# Changing an antibody Fv against KaiB

The target was the circadian clock protein KaiB from Burkholderiales.

Target sequence: MNDDCILRLYLSSAAPLSSKAVVNTRAFCEQHLAGRYQLEILSIADNVDKAMQDQVLAAPTLVRVSPLPVRKFIGDMSNADRLLDGLGLRGRSAA

Starting Fv, numbered sequentially along each chain: VH: EVQLVESGGGLVKPGGSLRLSCAASGFTFSYYTMHWVRQTPEKRLEWVATIRSNGGRKYFPDSVKGRFTISRDNAKNSLYLQMNSLRAEDTAVYYCARERGRFDSDNPSDFLVWGQGTTVTVSS VL: DIVMTQTPLSLSVTPGQPASISCKSSQRFKNDVDALFVNWYLQKPGQSPQLLIYYLFNRASGVPDRFSGSGSGTDFTLKISRVEAEDVGVYYCMQFLKFPPTFGGGTKVEIK

Predicted complex (target, then binder):
């Protein structure tokens, strides 16, 4: 039915690295997953239960929650090729 | 390069109507959420309206809701603001503005674009 | 609606000296991450506003590295490490965390 990629971007603070991660993640999703994704931007402090379930150990962390298996990428999300590979998203591109 | 050019401003009496236009060029207009922002004579900036790229979702602050309508024609690269039941407090320079981007990146040339503005004066 | 209050209303700066502009939100942002949703704009004399800083920290294209943004909670700051003549104009903060987006009242920067 709905085959959207479900993503969560976990952040710990309003820091330059967090800002880069938000900007880059939104650009990545629009460029490669347009119309086929759902993105939540989450503070770890306000979402401790979800962060523990997703086994988030650092921030920023981008988590592909769906489709399974869960995949994670830590960093500023600046390299789209690494994101596609690390999150197992090649072949889902809107291109 | 990337340009937004507003038109349609003028002098109008309270209770009157006016339609503003914004002609876009130099980018793929249909990819972007577009806005209207106004600057009052006191130099305060106020967001006035937003329309998503496909024209489906539109948003307004309470100060203009029910009086203003936003629309776009993606085939003509044009954005419109229909203003009805105008009041003295609607007097401002009206800018159209492009959302930073659907394909937002750290490319040094990517940034929010504003037009030159068109002046609306609502006066008896 | 969130009200953004800027201080000072105007600022007269000797060229080469630093400047600091404050913006304060009327609502406490729920968490530290929410502070990311603040932009800064510059309106030079006779021009339209232009984007200066987005997502709190990122300089728009062509903006020199003497401009920097910071903030947390309700307090946001734009700093210019060394003011130059081309930096004159009115600076506006804007929050876009909660709809509707709202601007600060502006801070005019002039050269002494």

All structures and binding effects described here were computed, not measured.

## Phenylalanine in place of light-chain Val33

This change was predicted to destabilize the complex relative to the starting design, which served as the first reference. In CDR-L1, Val33 had rested against KaiB Leu11, Ser13 and Ser43. The mutant could not be placed reliably on the target, perhaps because the ring needed more room than this site offered.

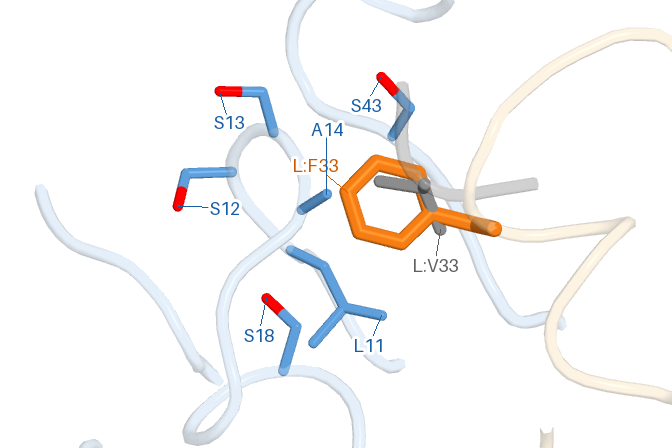
Phenylalanine (orange) in place of light-chain Val33 (gray), with KaiB residues including Leu11, Ser13 and Ser43 (blue). Throughout, dashed lines are the polar contacts of just the one model drawn; some don't hold up in repeat predictions, and the text doesn't count them.

## Serine in place of heavy-chain Arg102

Serine was predicted to be tolerated, with no clear gain, so the reference stayed. In CDR-H3, arginine had only grazed KaiB Glu30 and Ala34, and serine was similarly marginal beside KaiB Ala27 and Gln31. The positive charge apparently contributed little, despite the nearby glutamate.

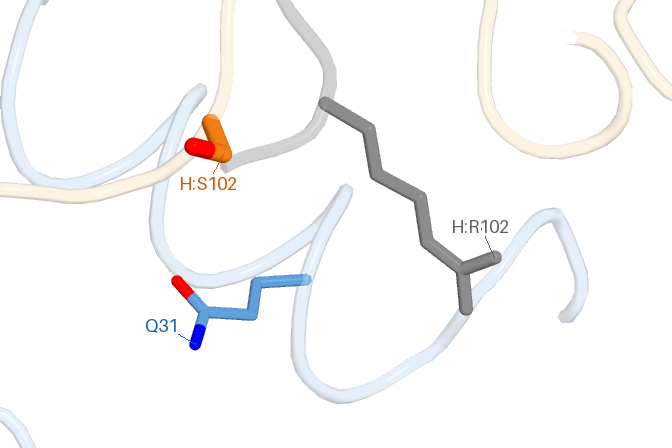
Serine in place of heavy-chain Arg102, with KaiB Gln31.

## Glutamine in place of light-chain Tyr55

The prediction for this CDR-L2 change was damaging. Tyr55 had covered Val22 and Val23 on a KaiB helix, while its backbone hydrogen-bonded to KaiB Ser19. No dependable binding geometry emerged for the mutant, suggesting that a flexible amide was a poor substitute for a ring against the valines.

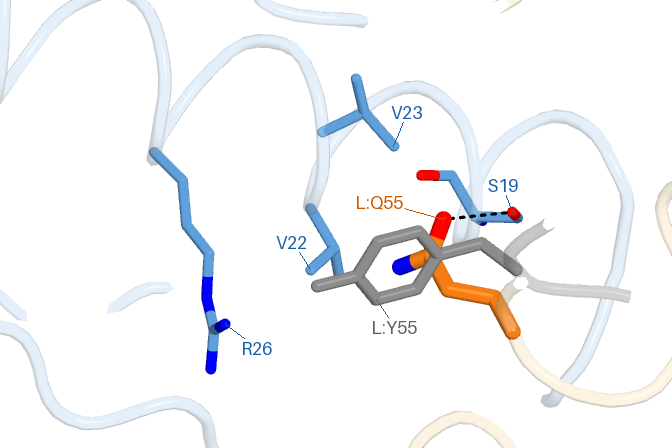
Glutamine in place of light-chain Tyr55, with KaiB Ser19, Val22, Val23 and Arg26.

## Leucine in place of heavy-chain Arg100

Leucine was predicted to stabilize the complex, and this mutant became the reference. Neither residue kept a lasting contact with KaiB from this CDR-H3 position, but the Fv shifted. Heavy-chain Ser53 gained a hydrogen bond to KaiB Glu30, and heavy-chain Asn54 lay against KaiB Ala34 and bonded to its backbone. Light-chain Tyr55 lost its bond to KaiB Ser19. The benefit was probably indirect, through loop shape or orientation.

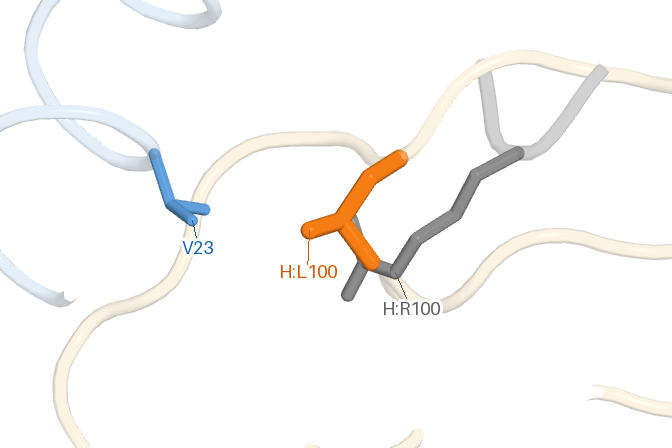
Leucine in place of heavy-chain Arg100, with KaiB Val23.

## Introducing heavy-chain Phe110 and Leu111, light-chain Gln31 and Tyr99

This mutant had phenylalanine in place of heavy-chain Asp110, leucine in place of heavy-chain Phe111, glutamine in place of light-chain Asn31 and tyrosine in place of light-chain Phe99. It was predicted to be highly advantageous, and all four changes joined heavy-chain Leu100 in the reference.

Of the four positions, only light-chain 31 steadily touched KaiB. Asparagine had hydrogen-bonded to target Asp46. Glutamine, one methylene longer, bonded to target Asn47 and the backbone of Ile41 and Ser43, and lay against Leu42, Ser43 and Asp46.

The Fv also moved. Light-chain Asp32 gained hydrogen bonds to KaiB Ser43 and Asp46, and the heavy-chain Asn107 backbone gained one to KaiB Arg26. Heavy-chain Tyr31 left KaiB Gln31, while heavy-chain Thr33 and Arg52 released KaiB Glu30. Glutamine's reach may explain the gain, but its share could not be separated from the other changes.

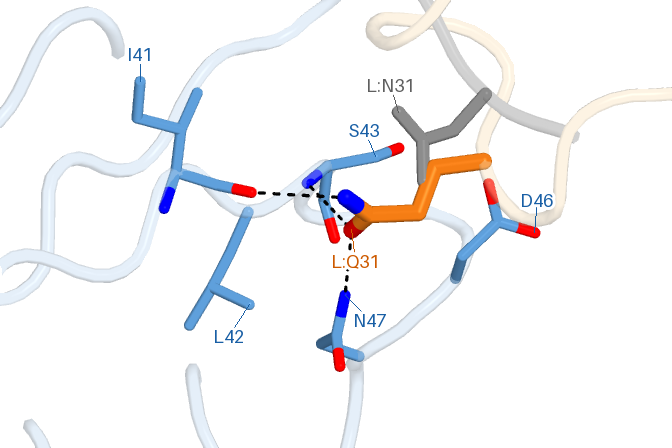
Glutamine in place of light-chain Asn31, with KaiB Ile41, Leu42, Ser43, Asp46 and Asn47.

## Introducing heavy-chain Ala109, light-chain Leu37, Lys55 and Trp57

Alanine in place of heavy-chain Ser109 came with three light-chain changes: leucine in place of Phe37, lysine in place of Tyr55 and tryptophan in place of Phe57. Together they were predicted to destabilize the complex severely.

In the reference, Ser109 and Tyr55 both hydrogen-bonded to KaiB Arg26, and Tyr55 again bonded to KaiB Ser19. Phe37 met KaiB Ile41, and Phe57 covered KaiB Ala14, Ala15 and Pro16. Lysine may have repelled the target arginine, but the mutant's placement was too uncertain to tell.

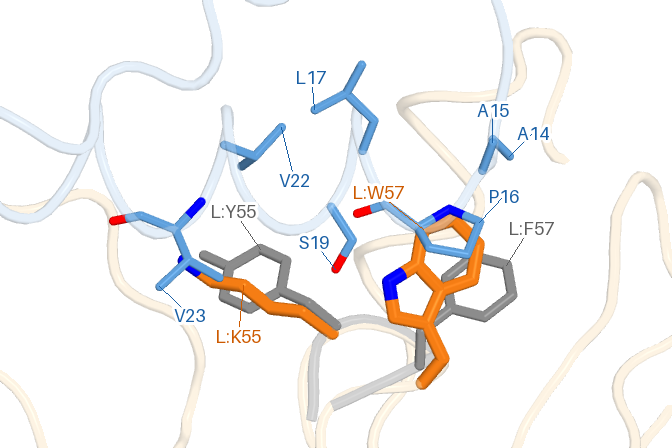
Lysine and tryptophan in place of light-chain Tyr55 and Phe57, overlaid on the reference with KaiB Ala14, Pro16, Val22 and Val23.

## Tyrosine in place of light-chain Phe57

Adding this single hydroxyl was predicted to be very damaging. Tyrosine kept phenylalanine's contacts with KaiB Ala14, Ala15 and Pro16, touched Ser19 and hydrogen-bonded to the Ala14 backbone. These contacts did not explain the loss, although removing water from a hydroxyl can cost more than a new bond repays.

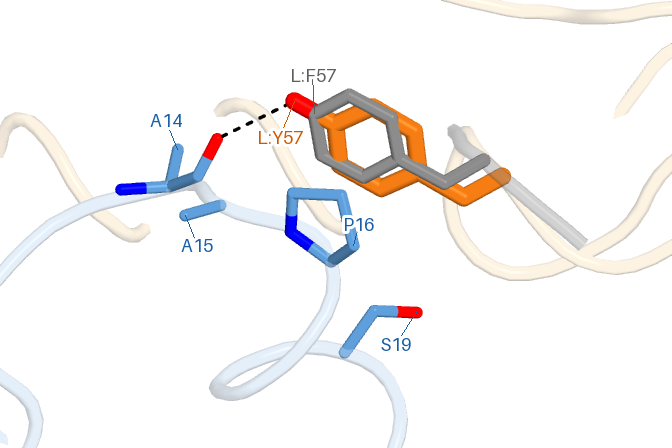
Tyrosine in place of light-chain Phe57, with KaiB Ala14, Ala15, Pro16 and Ser19.

## Introducing heavy-chain Pro102, Lys103, Asp105 and Thr109

The heavy chain received proline in place of Arg102, lysine in place of Phe103, aspartate in place of Ser105 and threonine in place of Ser109. The combination was predicted to destabilize the complex.

Pro102 made no lasting contact. Lys103 kept phenylalanine's contact with KaiB Glu30 but not with Arg26, and Thr109 lost serine's hydrogen bond to that arginine. Unlike the marginal Ser105, Asp105 formed a salt bridge with KaiB Arg26 and a hydrogen bond to KaiB Tyr37, but it also sat against the negatively charged Glu30. Repulsion and lost contacts plausibly outweighed the gains.

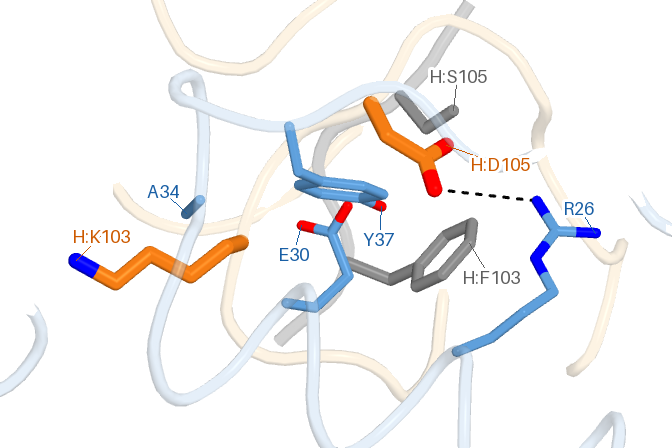
Lysine and aspartate in place of heavy-chain Phe103 and Ser105, with KaiB Arg26, Glu30, Ala34 and Tyr37.

## Introducing heavy-chain Tyr104 and Glu109, light-chain Asp31 and Ser57

Tyrosine and glutamate in place of heavy-chain Asp104 and Ser109 accompanied aspartate and serine in place of light-chain Gln31 and Phe57. The predicted damage was large.

The Fv shifted, gaining salt bridges from Glu109 to KaiB Arg26 and from light-chain Lys30 to KaiB Asp46. However, Asp31 touched only KaiB Ser13, giving up glutamine's network, and light-chain Asp32 lost its hydrogen bonds. Ser57 merely brushed KaiB Ser19, and Tyr104 lacked the earlier backbone bond to KaiB Glu30. The new charge pairs apparently could not compensate.

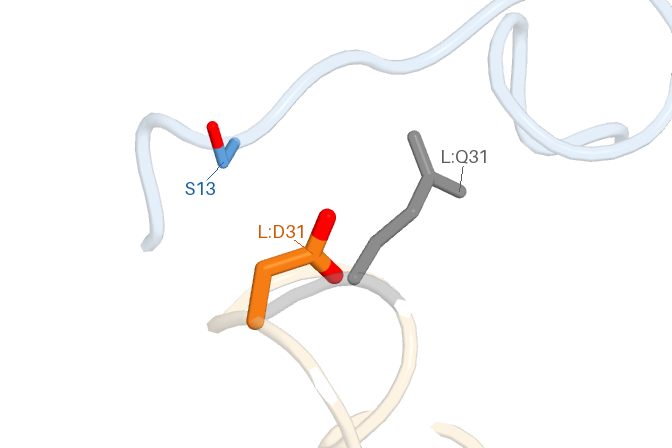
Aspartate in place of light-chain Gln31, with KaiB Ser13.

## Introducing heavy-chain Tyr109, light-chain Asp36, Glu55 and Ile57

This mutant combined tyrosine in place of heavy-chain Ser109 with aspartate, glutamate and isoleucine in place of light-chain Leu36, Tyr55 and Phe57. It was predicted to destabilize the complex greatly, and no trustworthy arrangement emerged. All four original residues had touched KaiB, with Leu36 against target Ala14, Ser18 and Ser19. Burying two carboxylates on a largely uncharged surface may have been costly, though neither was tested alone.

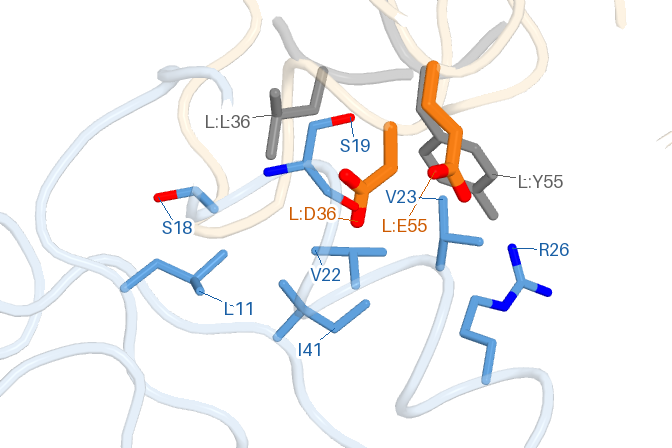
Glutamate and aspartate in place of light-chain Tyr55 and Leu36, overlaid on the reference with KaiB Ser18, Ser19, Val22 and Val23.

## Arginine in place of light-chain Tyr55

Arginine was predicted to be severely damaging, and the binding geometry was left unresolved. Tyrosine had both covered KaiB Val22 and Val23 and bonded to Arg26. Charge repulsion may have contributed, but since neutral glutamine had also been unfavorable, loss of the aromatic ring was the simpler shared explanation.

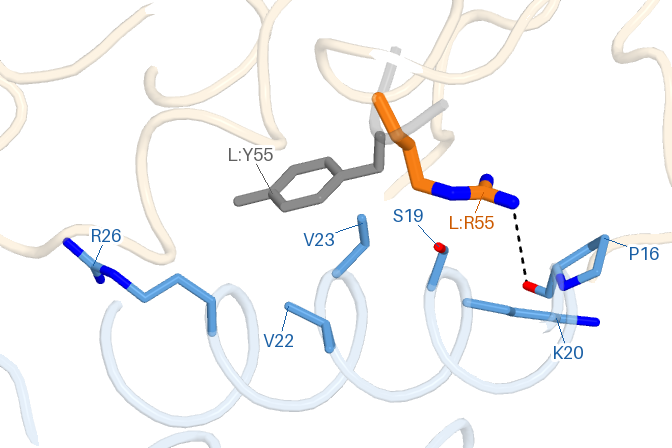
Arginine in place of light-chain Tyr55, with KaiB Ser19, Val22, Val23 and Arg26.

## Alanine in place of heavy-chain Leu112

Strong destabilization was predicted for this CDR-H3 change. Neither leucine nor alanine consistently touched KaiB, so target contacts offered no explanation. Leucine may have supported the loop from within the Fv.

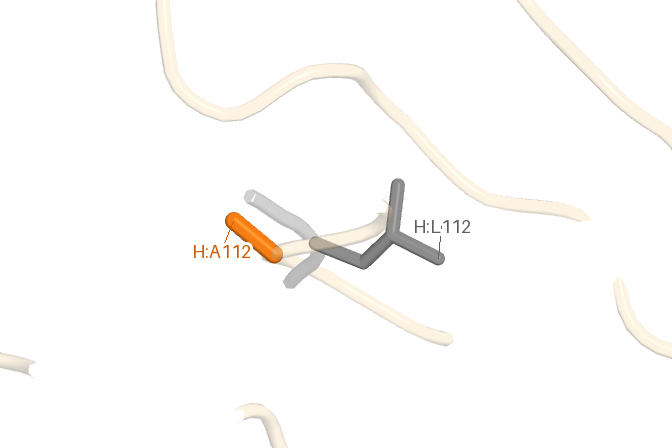
Alanine in place of heavy-chain Leu112, with no KaiB residue close enough to draw.

## Introducing heavy-chain Tyr103 and Tyr108, light-chain Ile31 and Trp58

Tyrosines in place of heavy-chain Phe103 and Pro108, with isoleucine and tryptophan in place of light-chain Gln31 and Asn58, were predicted to be highly damaging. Phe103 had rested on KaiB Arg26 and Glu30, while Pro108 only skimmed that arginine. Isoleucine could not supply glutamine's side-chain hydrogen bonds, and tryptophan may have disrupted asparagine's bond to KaiB Ser19. Without a reliable model of the mutant complex, the cause remained open.

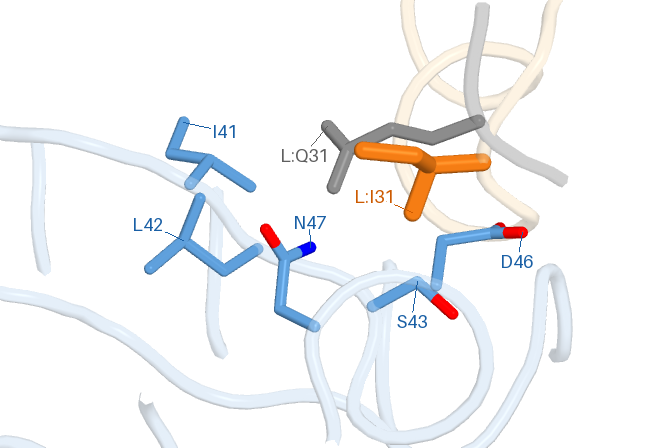
Isoleucine in place of light-chain Gln31, overlaid on the reference with KaiB Ile41, Ser43, Asp46 and Asn47.

## Histidine in place of light-chain Val33

Histidine was predicted to destabilize the complex sharply. Valine had still nestled against KaiB Leu11, Ser13 and Ser43, whereas this mutant found no convincing fit. With both a polar and a nonpolar ring now unfavorable here, size or shape seemed the likely limit.

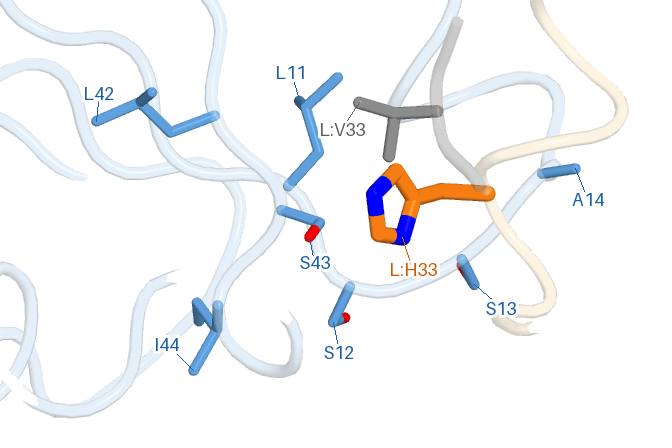
Histidine in place of light-chain Val33, with KaiB Leu11, Ser13 and Ser43.

## Introducing heavy-chain Phe105, light-chain Arg30, Tyr37 and Arg96

Phenylalanine in place of heavy-chain Ser105 joined arginine, tyrosine and arginine in place of light-chain Lys30, Phe37 and Phe96. The set was predicted to be very damaging. Only Phe37 had made substantial contact, with KaiB Ile41, while the others lay at the fringe. Added bulk, or positive charge near KaiB Arg26, might have interfered, but the mutant's position was too uncertain to assign blame.

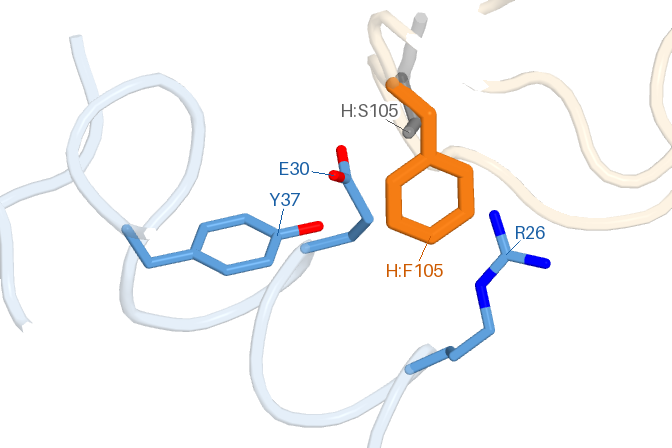
Phenylalanine in place of heavy-chain Ser105, overlaid on the reference with KaiB Arg26, Glu30 and Tyr37.

## Arginine in place of light-chain Tyr54

This framework change was predicted to destabilize the complex strongly. Like tyrosine, arginine touched KaiB Val23. However, light-chain Asn58 traded its hydrogen bond to KaiB Ser19 for contact with Val23, and light-chain Gln31 drew away from KaiB Leu42. Tyrosine may have helped position the surrounding interface.

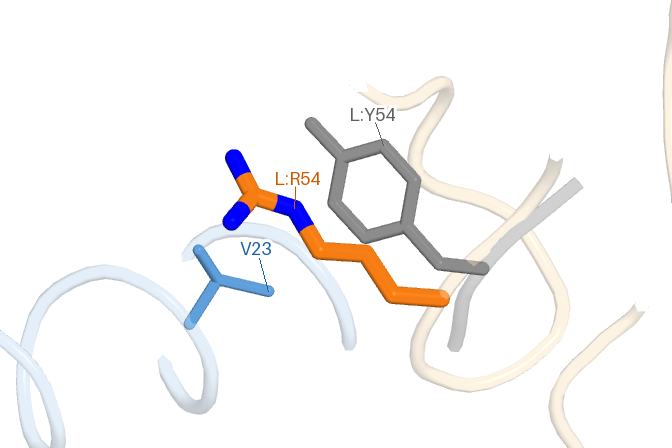
Arginine in place of light-chain Tyr54, with KaiB Val23.

## Lysine in place of heavy-chain Pro108

Severe damage was predicted for lysine here. Both residues only brushed KaiB Arg26, but neighboring heavy-chain Asn107 lost its backbone hydrogen bond to that arginine. Proline's rigidity may have held the loop in a suitable shape.

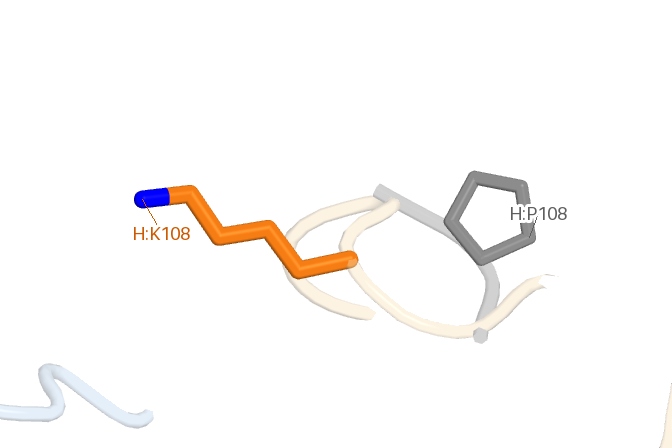
Lysine in place of heavy-chain Pro108, with no KaiB residue close enough to draw.

## The final design and what the predictions favored

The best design carried heavy-chain Leu100, Phe110 and Leu111 with light-chain Gln31 and Tyr99. It was predicted to form a far more stable complex than the starting Fv, with a confidently modelled interface.

Final sequence: VH: EVQLVESGGGLVKPGGSLRLSCAASGFTFSYYTMHWVRQTPEKRLEWVATIRSNGGRKYFPDSVKGRFTISRDNAKNSLYLQMNSLRAEDTAVYYCARELGRFDSDNPSFLLVWGQGTTVTVSS VL: DIVMTQTPLSLSVTPGQPASISCKSSQRFKQDVDALFVNWYLQKPGQSPQLLIYYLFNRASGVPDRFSGSGSGTDFTLKISRVEAEDVGVYYCMQFLKYPPTFGGGTKVEIK

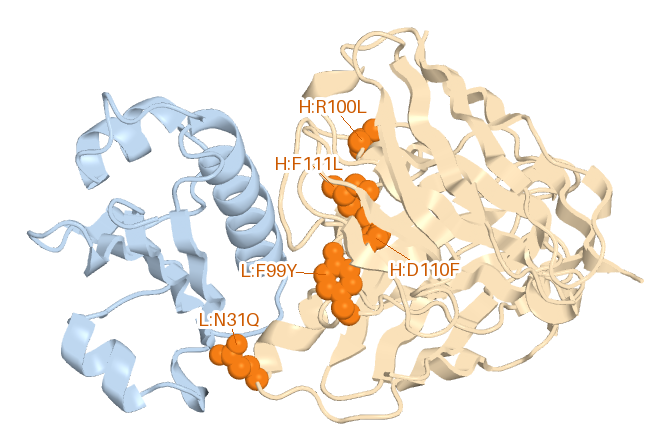
The final complex, with KaiB pale blue, the Fv pale orange and side chains differing from the start as orange spheres.

The predictions favored a light chain that fitted closely against KaiB's small and nonpolar residues. That meant compact Val33 beside target Leu11, aliphatic Leu36 beside target Ala14, Phe37 on target Ile41, tyrosines 54 and 55 on the helix valines, and Phe57 over target Ala14 to Pro16. Neutral amides supplied hydrogen bonds, from light-chain Gln31 to the target strand at Ile41 and Ser43, and from light-chain Asn58 to target Ser19. Light-chain Asp32 added bonds to target Ser43 and Asp46.

In the favored heavy chain, aromatic Phe103, small polar Ser109 and the backbones of Asp104 and Asn107 engaged KaiB Arg26 and Glu30. Heavy-chain Leu100, Pro108 and Leu112 mattered despite little or no contact, probably by shaping the loop.

The predictions argued against rings at light-chain 33, long polar or charged replacements for the two tyrosines, and a hydroxyl on the ring at light-chain 57. They also disfavored mutants that gained salt bridges while giving up existing packing and hydrogen bonds.